Review of a minibinder against a bacterial CBS domain-containing protein

The binder covered a largely helical surface of a bacterial CBS domain-containing protein, where isoleucine side chains lay among charged residues and neighbouring loops. The starting design had 64 residues and three helices. All structures and binding changes described here were computed from modelled interfaces, and none was measured.

Target sequence: MKIREIMTRDVQTVRPDDSIRRAAQLMDQLNVGILPVCEGRDLVGVVTDRDITVRAISAGKLPDRCKVAEVMTANPRYCYEDDPVGSVTELMAGQQIRRVPVVDRNDRLTGIVSLGDLATEAKNDRAVQGALERISSPSQPDRS

Starting design: DDEIRQSPEYQALRRDAREFHRRYAGIYRNYYGDPPDDEDEDSLLYRISRQIRRLLRSYLQIAQ

Predicted complex (target, then binder):
Amino acid sequence: MKIREIMTRDVQTVRPDDSIRRAAQLMDQLNVGILPVCEGRDLVGVVTDRDITVRAISAGKLPDRCKVAEVMTANPRYCYEDDPVGSVTELMAGQQIRRVPVVDRNDRLTGIVSLGDLATEAKNDRAVQGALERISSPSQPDRS
Amino acid sequence: DDEIRQSPEYQALRRDAREFHRRYAGIYRNYYGDPPDDEDEDSLLYRISRQIRRLLRSYLQIAQ
């Protein structure tokens, strides 16, 4: 089974020169913690709600004066449409990430795949179930 | 811009975000994305996610 068979194709994105207000608005409206950052269809980064909290809010940056490019993670983790579901499941488990952008062979964004998408397929795939159990088993809490 | 940065609302938001980071940095740096739908409401990951969302909503009110 390939990622393109389970991925979400209608992906809302932001541009590097969009304001952080725009990114935060979309995160709130869509109830998501991560947005792909694109120039056209070219995936150039990801921005997360945690990035905004730490790199914008804590740093004293105003929502209309701070650009996505200032906060985003360049060179994000991503996968290809043609990747097997199992390999992307292992990527998520190893990196403890719950959403991964999906690109074509020209690195243009074509979708996003979530832990929920993988969990739906796990009902029929024991290898995927094993990997999801590793993702759902959190590391030791930080006591400091 | 300086009036907004000096406002009580902004100063409180900035303090809350810095305290959140100080308190949870070791936990959430390996985690991004939404908690699972069946996550326990009292779980640490769910509380972190809810706190981040509250901070973002407050941020959206700045200079509105």

Substitutions always refer to the binder, and residues in three-letter form belong to the target unless assigned to the binder. The starting sequence served as the first working design.

Trial 1. The substitutions were leucine 56 to isoleucine, tyrosine 59 to tryptophan and alanine 63 to proline. The leucine had touched Ala24, Met27 and Ile52, the tyrosine had sat among Ile20, Ile52, Ile57 and Pro63, and the alanine had grazed Arg21. Were the binder to take these on, the predicted result would be a loss of binding, so they were dropped. Isoleucine met Asp49 and Ile52, tryptophan spread farther over its patch, and proline made no lasting contact. Proline may have disturbed the binder's tail, though its effect was not isolated.

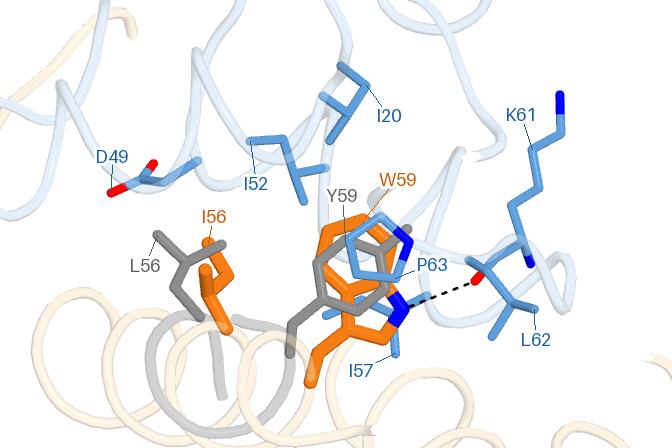
Tyrosine 59 to tryptophan and leucine 56 to isoleucine near target Ile20, Asp49, Ile52 and Ile57, with old side chains gray, new ones orange and target residues blue. Throughout, dashed lines are the polar contacts of just the one model drawn; the description keeps to bonds found in a majority of the models.

Trial 2. This trial changed tyrosine 32 to valine, arginine 53 to leucine and tyrosine 59 to phenylalanine. Position 32, in a loop, had touched Ile34, Thr48 and Ile97. The arginine had hydrogen-bonded to Asn31 and the Val32 backbone, and position 59 to the Lys61 backbone. The prediction was that these might leave the binder about as potent at binding as the working design, which was retained. Valine kept the loop contacts and phenylalanine the hydrophobic ones, while the hydrogen bonds from positions 53 and 59 disappeared, suggesting that they were dispensable.

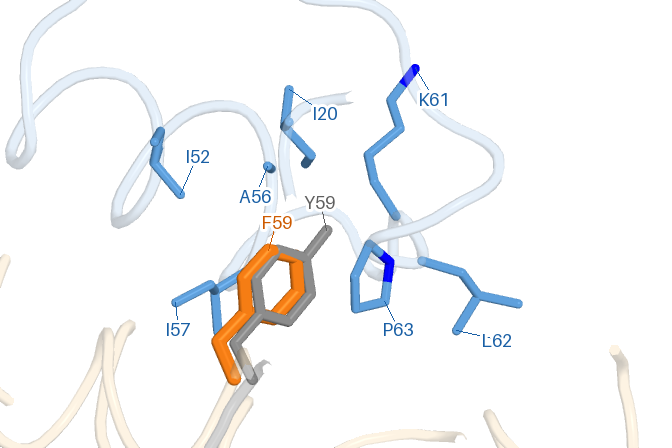
Tyrosine 59 to phenylalanine among target Ile20, Ile52, Ile57 and Pro63.

Trial 3. The substitutions were aspartate 1 to valine, arginine 18 to histidine and isoleucine 62 to glutamine. The old residues had, respectively, formed a salt bridge with Arg65, bonded to the Ser58 backbone and rested against Pro63. Owing to these changes, the modelled complex weakened greatly, and they were discarded. Valine lost the salt bridge, but histidine and glutamine preserved their predecessors' contacts. The contacts did not readily explain so large a loss.

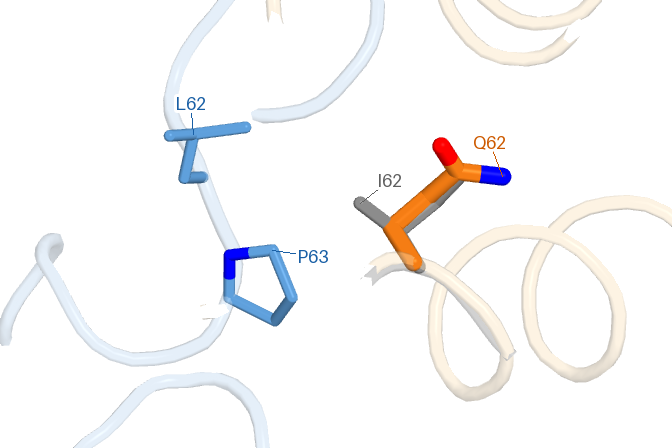
Isoleucine 62 to glutamine beside target Leu62 and Pro63.

Trial 4. The second helix received arginine 14 to valine, arginine 18 to glutamine and phenylalanine 20 to tryptophan. Both arginines had hydrogen-bonded to the Ser58 backbone, while the phenylalanine had scarcely reached Thr53. With these swapped in, the design ended up a stronger predicted binder and became the working design. Tryptophan lay against Arg50 and Thr53, glutamine bonded to Ser58 through both side chain and backbone, and valine made little contact. The larger ring may have filled a gap, and shedding positive charge may have suited this arginine-bearing surface, but neither effect was tested alone.

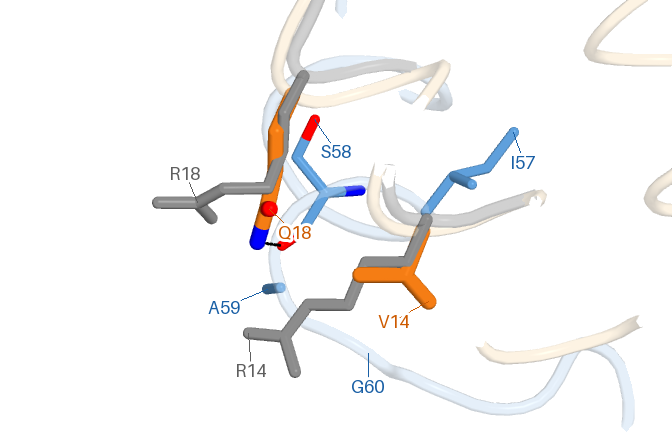
Arginine 14 to valine and arginine 18 to glutamine near target Ile57, Ser58 and Gly60.

Trial 5. Next came tyrosine 10 to methionine, tyrosine 32 to phenylalanine and leucine 55 to isoleucine. Position 10, in the second helix, had covered Gly60 and Leu62 and bonded to the Gly60 and Lys61 backbones. Position 32 had touched Ile34 and Ile97, and the leucine had skimmed Thr53 and Ile57. In the presence of these substitutions, predicted binding appeared essentially unaffected, and the working design stood. Methionine kept the packing without the hydrogen bonds, phenylalanine moved to Arg98, and isoleucine stayed peripheral. The Arg65 salt bridge also vanished, which argued against its loss alone explaining trial 3.

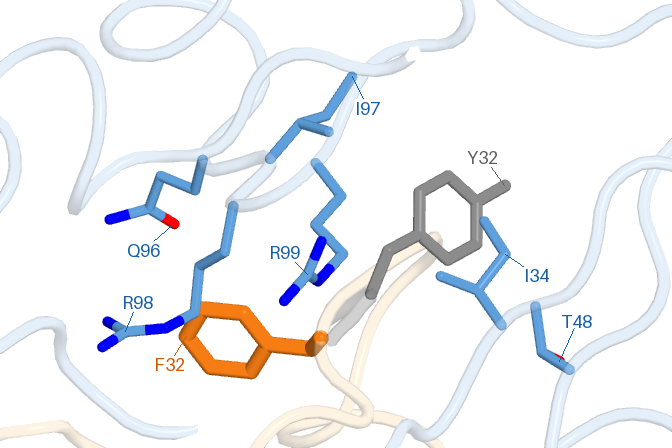
Tyrosine 32 to phenylalanine near target Ile34, Ile97 and Arg98.

Trial 6. The substitutions were tyrosine 10 to tryptophan, alanine 25 to aspartate and arginine 57 to leucine. The tyrosine had lain on the Gly60 loop, the alanine's backbone had bonded to Arg50, and the arginine had paired with Asp28. Were the binder to adopt them, the expected result would be little change in binding, and they were not kept. Tryptophan covered the same loop, aspartate formed a salt bridge with Arg50, and leucine merely touched Asp28. One salt bridge may have compensated for the other.

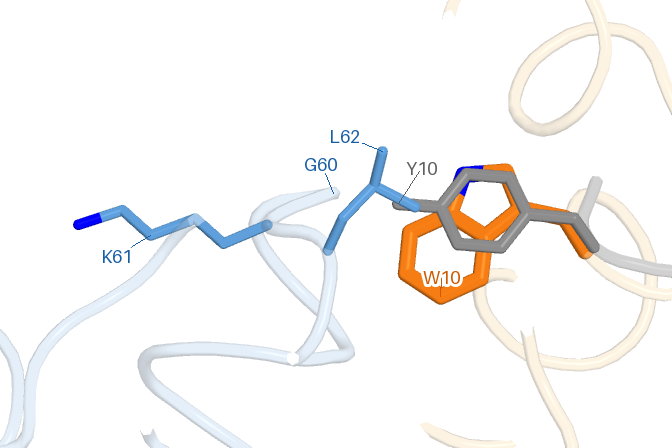
Tyrosine 10 to tryptophan beside target Gly60, Lys61 and Leu62.

Trial 7. This trial combined tyrosine 28 to methionine, proline 36 to isoleucine and tyrosine 59 to serine. Position 28 had engaged Asp49 and Arg50, the proline had brushed Arg98, and position 59, in the third helix, had covered the isoleucine patch. These were predicted to render the binder far less potent at binding than the working design, and were rejected. The binder shifted, with serine reaching only Ile57, methionine only Arg50 and isoleucine nothing consistently. Losing the ring from the hydrophobic patch was a plausible cause.

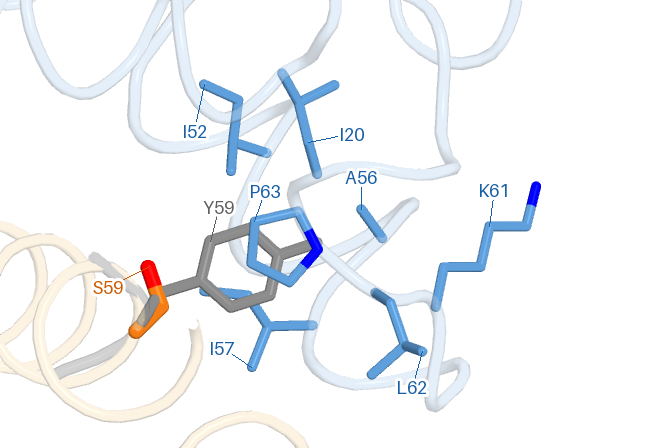
Tyrosine 59 to serine near target Ile20, Ile52, Ile57 and Pro63.

Trial 8. The substitutions were tyrosine 10 to phenylalanine, arginine 53 to glutamine and tyrosine 59 to tryptophan, at positions that had contacted the Gly60 loop, Asn31 and the isoleucine patch respectively. With these changes, the modelled complex held about as firmly as before, and the working design stayed. Phenylalanine still covered Gly60 and Leu62, glutamine hardly reached Asn31, and tryptophan added packing against Ala56, Lys61 and Leu62. The patch apparently accommodated a larger ring, so tryptophan alone was unlikely to explain trial 1.

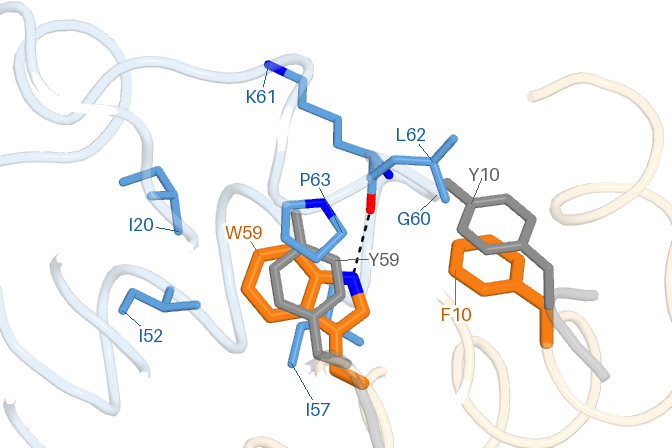
Tyrosine 59 to tryptophan and tyrosine 10 to phenylalanine near target Ile20, Ile57, Gly60 and Leu62.

Trial 9. This trial changed tyrosine 10 to isoleucine, glutamine 18 to leucine and tyrosine 32 to glutamine. The first had covered Gly60 and Leu62, the second had bonded to Ser58, and the third had touched Ile34 and Ile97. With these swapped in, the design ended up a weaker predicted binder and was set aside. Isoleucine only grazed Leu62, leucine lost the Ser58 hydrogen bonds, and the new glutamine engaged Gly33, Ile34 and Arg99. A looser hold on the stretch from Ser58 to Leu62 may have been responsible.

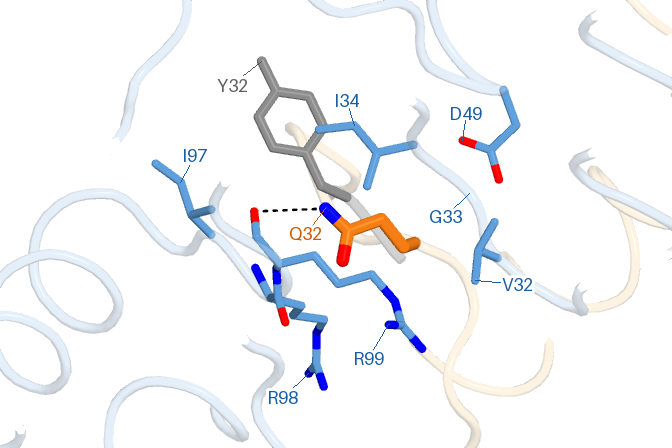
Tyrosine 32 to glutamine near target Gly33, Ile34, Ile97 and Arg99.

Trial 10. The substitutions were asparagine 30 to arginine, tyrosine 59 to aspartate and isoleucine 62 to valine. The asparagine had lain loosely near Arg77 and Gln96, the tyrosine on the isoleucine patch, and the isoleucine against Pro63. In their presence, predicted binding appeared greatly diminished, and none was kept. The binder could not be placed reliably, leaving its contacts unknown. A short, charged side chain was probably costly to bury against the hydrophobic patch.

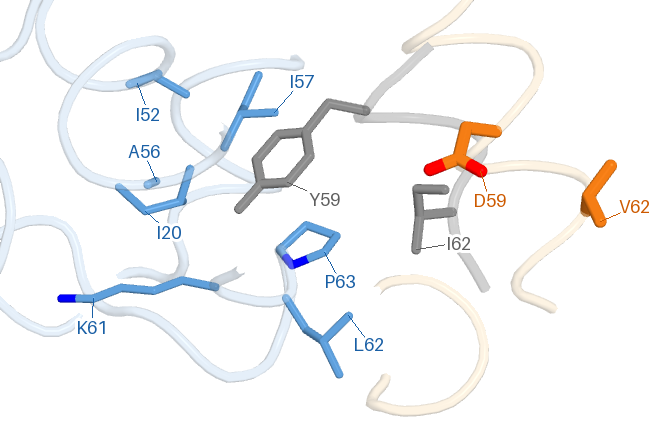
Tyrosine 59 to aspartate and isoleucine 62 to valine, overlaid on the working design's pose near target Ile20, Ile57 and Pro63.

Trial 11. Next came leucine 13 to valine, arginine 53 to glutamine and tyrosine 59 to asparagine, replacing residues that had touched Ile57, Asn31 and the isoleucine patch respectively. Were the binder to take these on, the computed result would be a large loss of binding, so the working design stood. No dependable binding geometry emerged. Since glutamine at position 53 had been tolerated in trial 8, suspicion fell on the small, polar asparagine, although valine could have contributed.

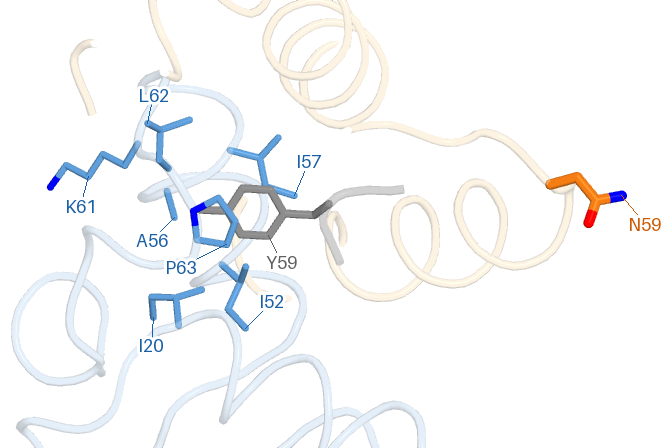
Tyrosine 59 to asparagine, overlaid on the working design's pose near target Ile20, Ile52 and Ile57.

Trial 12. The substitutions were valine 14 to arginine, asparagine 30 to arginine and leucine 56 to isoleucine. The valine had brushed Ser58, the asparagine had skirted Gln96, and the leucine had touched Asp49. The prediction was that these might leave the binder about equally potent at binding, and the working design was unchanged. Position 14 regained its Ser58 hydrogen bond and isoleucine added Ala24 and Ile52, while position 30 met Thr73 close to the positive Arg55. Repulsion there may have offset the added contacts.

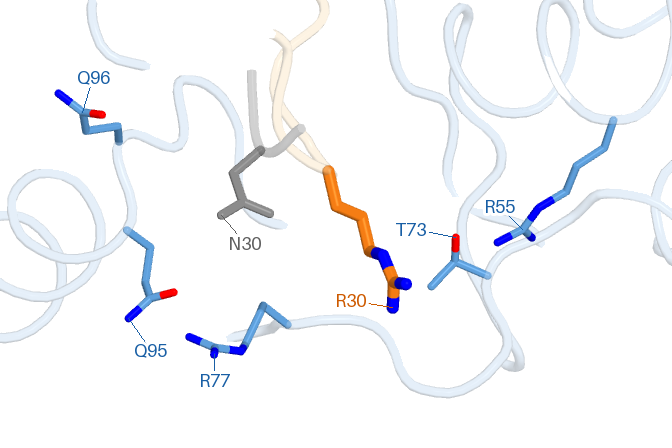
Asparagine 30 to arginine near target Arg55, Thr73 and Arg77.

Trial 13. This trial combined valine 14 to leucine, asparagine 30 to histidine and tyrosine 32 to phenylalanine. The first two had made only glancing contacts, and the tyrosine had rested on Ile34 and Ile97. With these changes, the modelled complex stayed about as stable as before, and they were not carried forward. Leucine reached Ser58, histidine bonded to the Gln95 and Ile97 backbones, and phenylalanine met Thr48 and Ile97. Contacts lost elsewhere, at Gly60 and Ser58, may have balanced these.

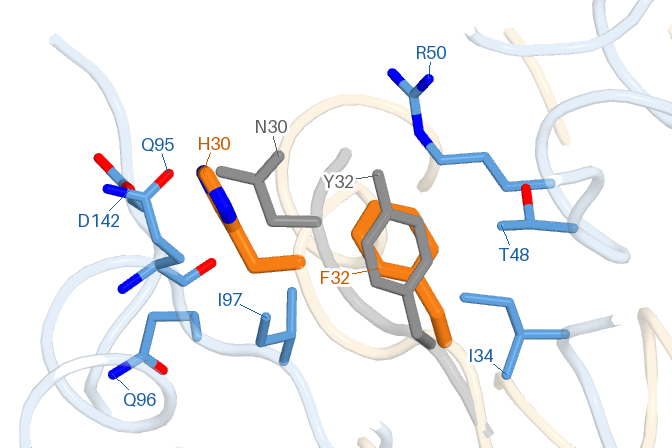
Tyrosine 32 to phenylalanine and asparagine 30 to histidine near target Thr48, Gln95, Gln96 and Ile97.

Trial 14. The substitutions were tyrosine 10 to phenylalanine, leucine 13 to isoleucine and aspartate 34 to tyrosine. The old residues had, respectively, covered the Gly60 loop, touched Ile57 and paired with Arg99. With these swapped in, the binder was predicted to bind much like the working design, which remained. Phenylalanine kept the loop packing, isoleucine drew back from Ile57, and the new tyrosine traded the salt bridge for contact with Asn31. The lost interactions seemed minor or replaceable.

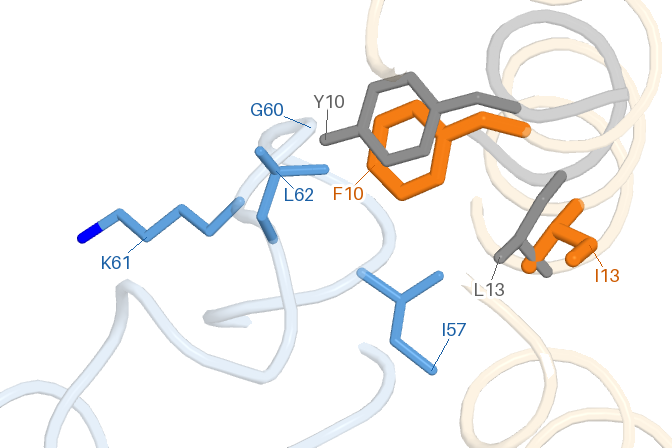
Tyrosine 10 to phenylalanine and leucine 13 to isoleucine beside target Ile57, Gly60 and Leu62.

Trial 15. This trial changed arginine 5 to phenylalanine, arginine 53 to glutamine and tyrosine 59 to valine, whose respective partners had been Leu62, Asn31 and the isoleucine patch. In the presence of these substitutions, computed binding appeared sharply diminished, and they were rejected. The binder had no trustworthy placement. Valine, though hydrophobic, was probably too small to span the patch, but an effect from position 5 could not be excluded.

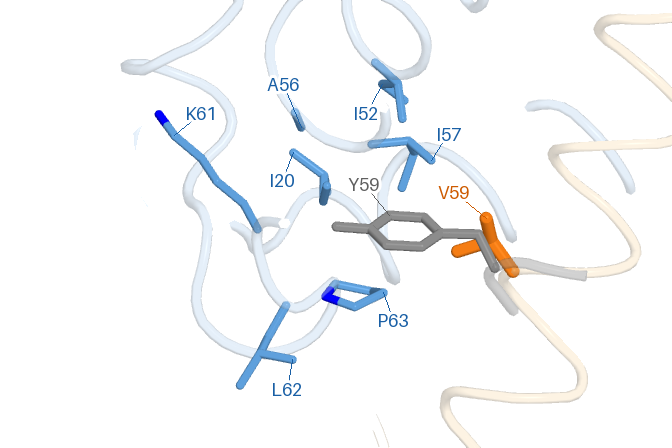
Tyrosine 59 to valine near target Ile20, Ile52, Ile57 and Pro63.

Trial 16. The substitutions were tyrosine 10 to phenylalanine, glutamate 39 to alanine and leucine 56 to isoleucine. The tyrosine had lain on the Gly60 loop, the glutamate had lacked a stable partner, and the leucine had touched Asp49. Were the binder to take these on, the predicted result would be improved binding, and they were kept. Phenylalanine covered Gly60 and Leu62, alanine stayed off the interface, and isoleucine added Ala24 and Ile52. That packing may have helped, but both the phenylalanine and the isoleucine had appeared earlier without a gain, so the contacts did not settle the cause.

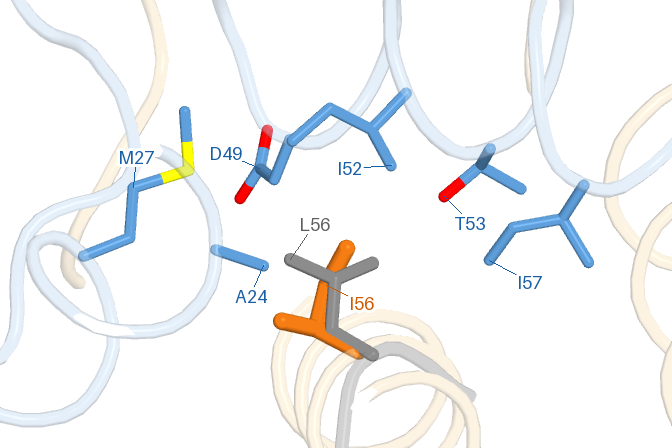
Leucine 56 to isoleucine near target Ala24, Asp49 and Ile52.

The best design carried the substitutions of trials 4 and 16, and its predicted binding was far better than that of the starting design.

Final design: DDEIRQSPEFQALVRDAQEWHRRYAGIYRNYYGDPPDDADEDSLLYRISRQIRRLIRSYLQIAQ

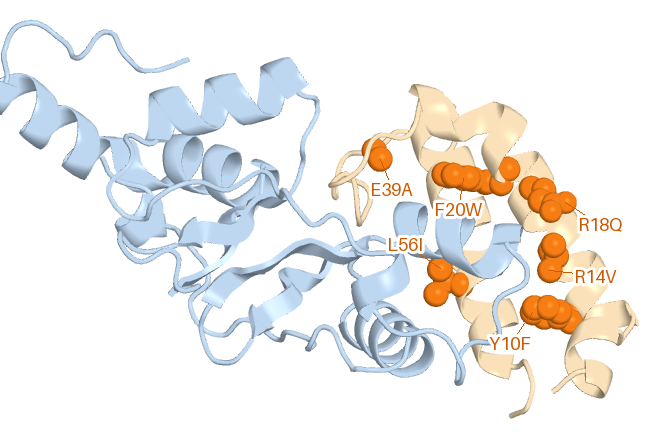
The final complex, with the target pale blue, the binder pale orange and side chains that differ from the start as orange spheres.

Above all, the predictions favored an aromatic ring at binder position 59, against target Ile20, Ile52, Ile57 and Pro63. Tyrosine, phenylalanine and tryptophan could each be accommodated, whereas serine, aspartate, asparagine and valine all accompanied large predicted losses. At binder position 10, they favored a side chain able to lie across target Gly60 and Leu62, with no evident need for a hydroxyl.

As parts of combined substitutions, they also favored the binder's bulky Trp20 against target Arg50 and Thr53, its hydrogen-bonding Gln18 at target Ser58, and its branched Ile56 against target Ala24 and Ile52. Binder positions 32, 34, 53 and 57 appeared more permissive. Besides small or charged residues at binder position 59, the predictions argued against combining isoleucine at position 10 with leucine at position 18, and for caution at the chain ends, where changes accompanied poorly explained losses.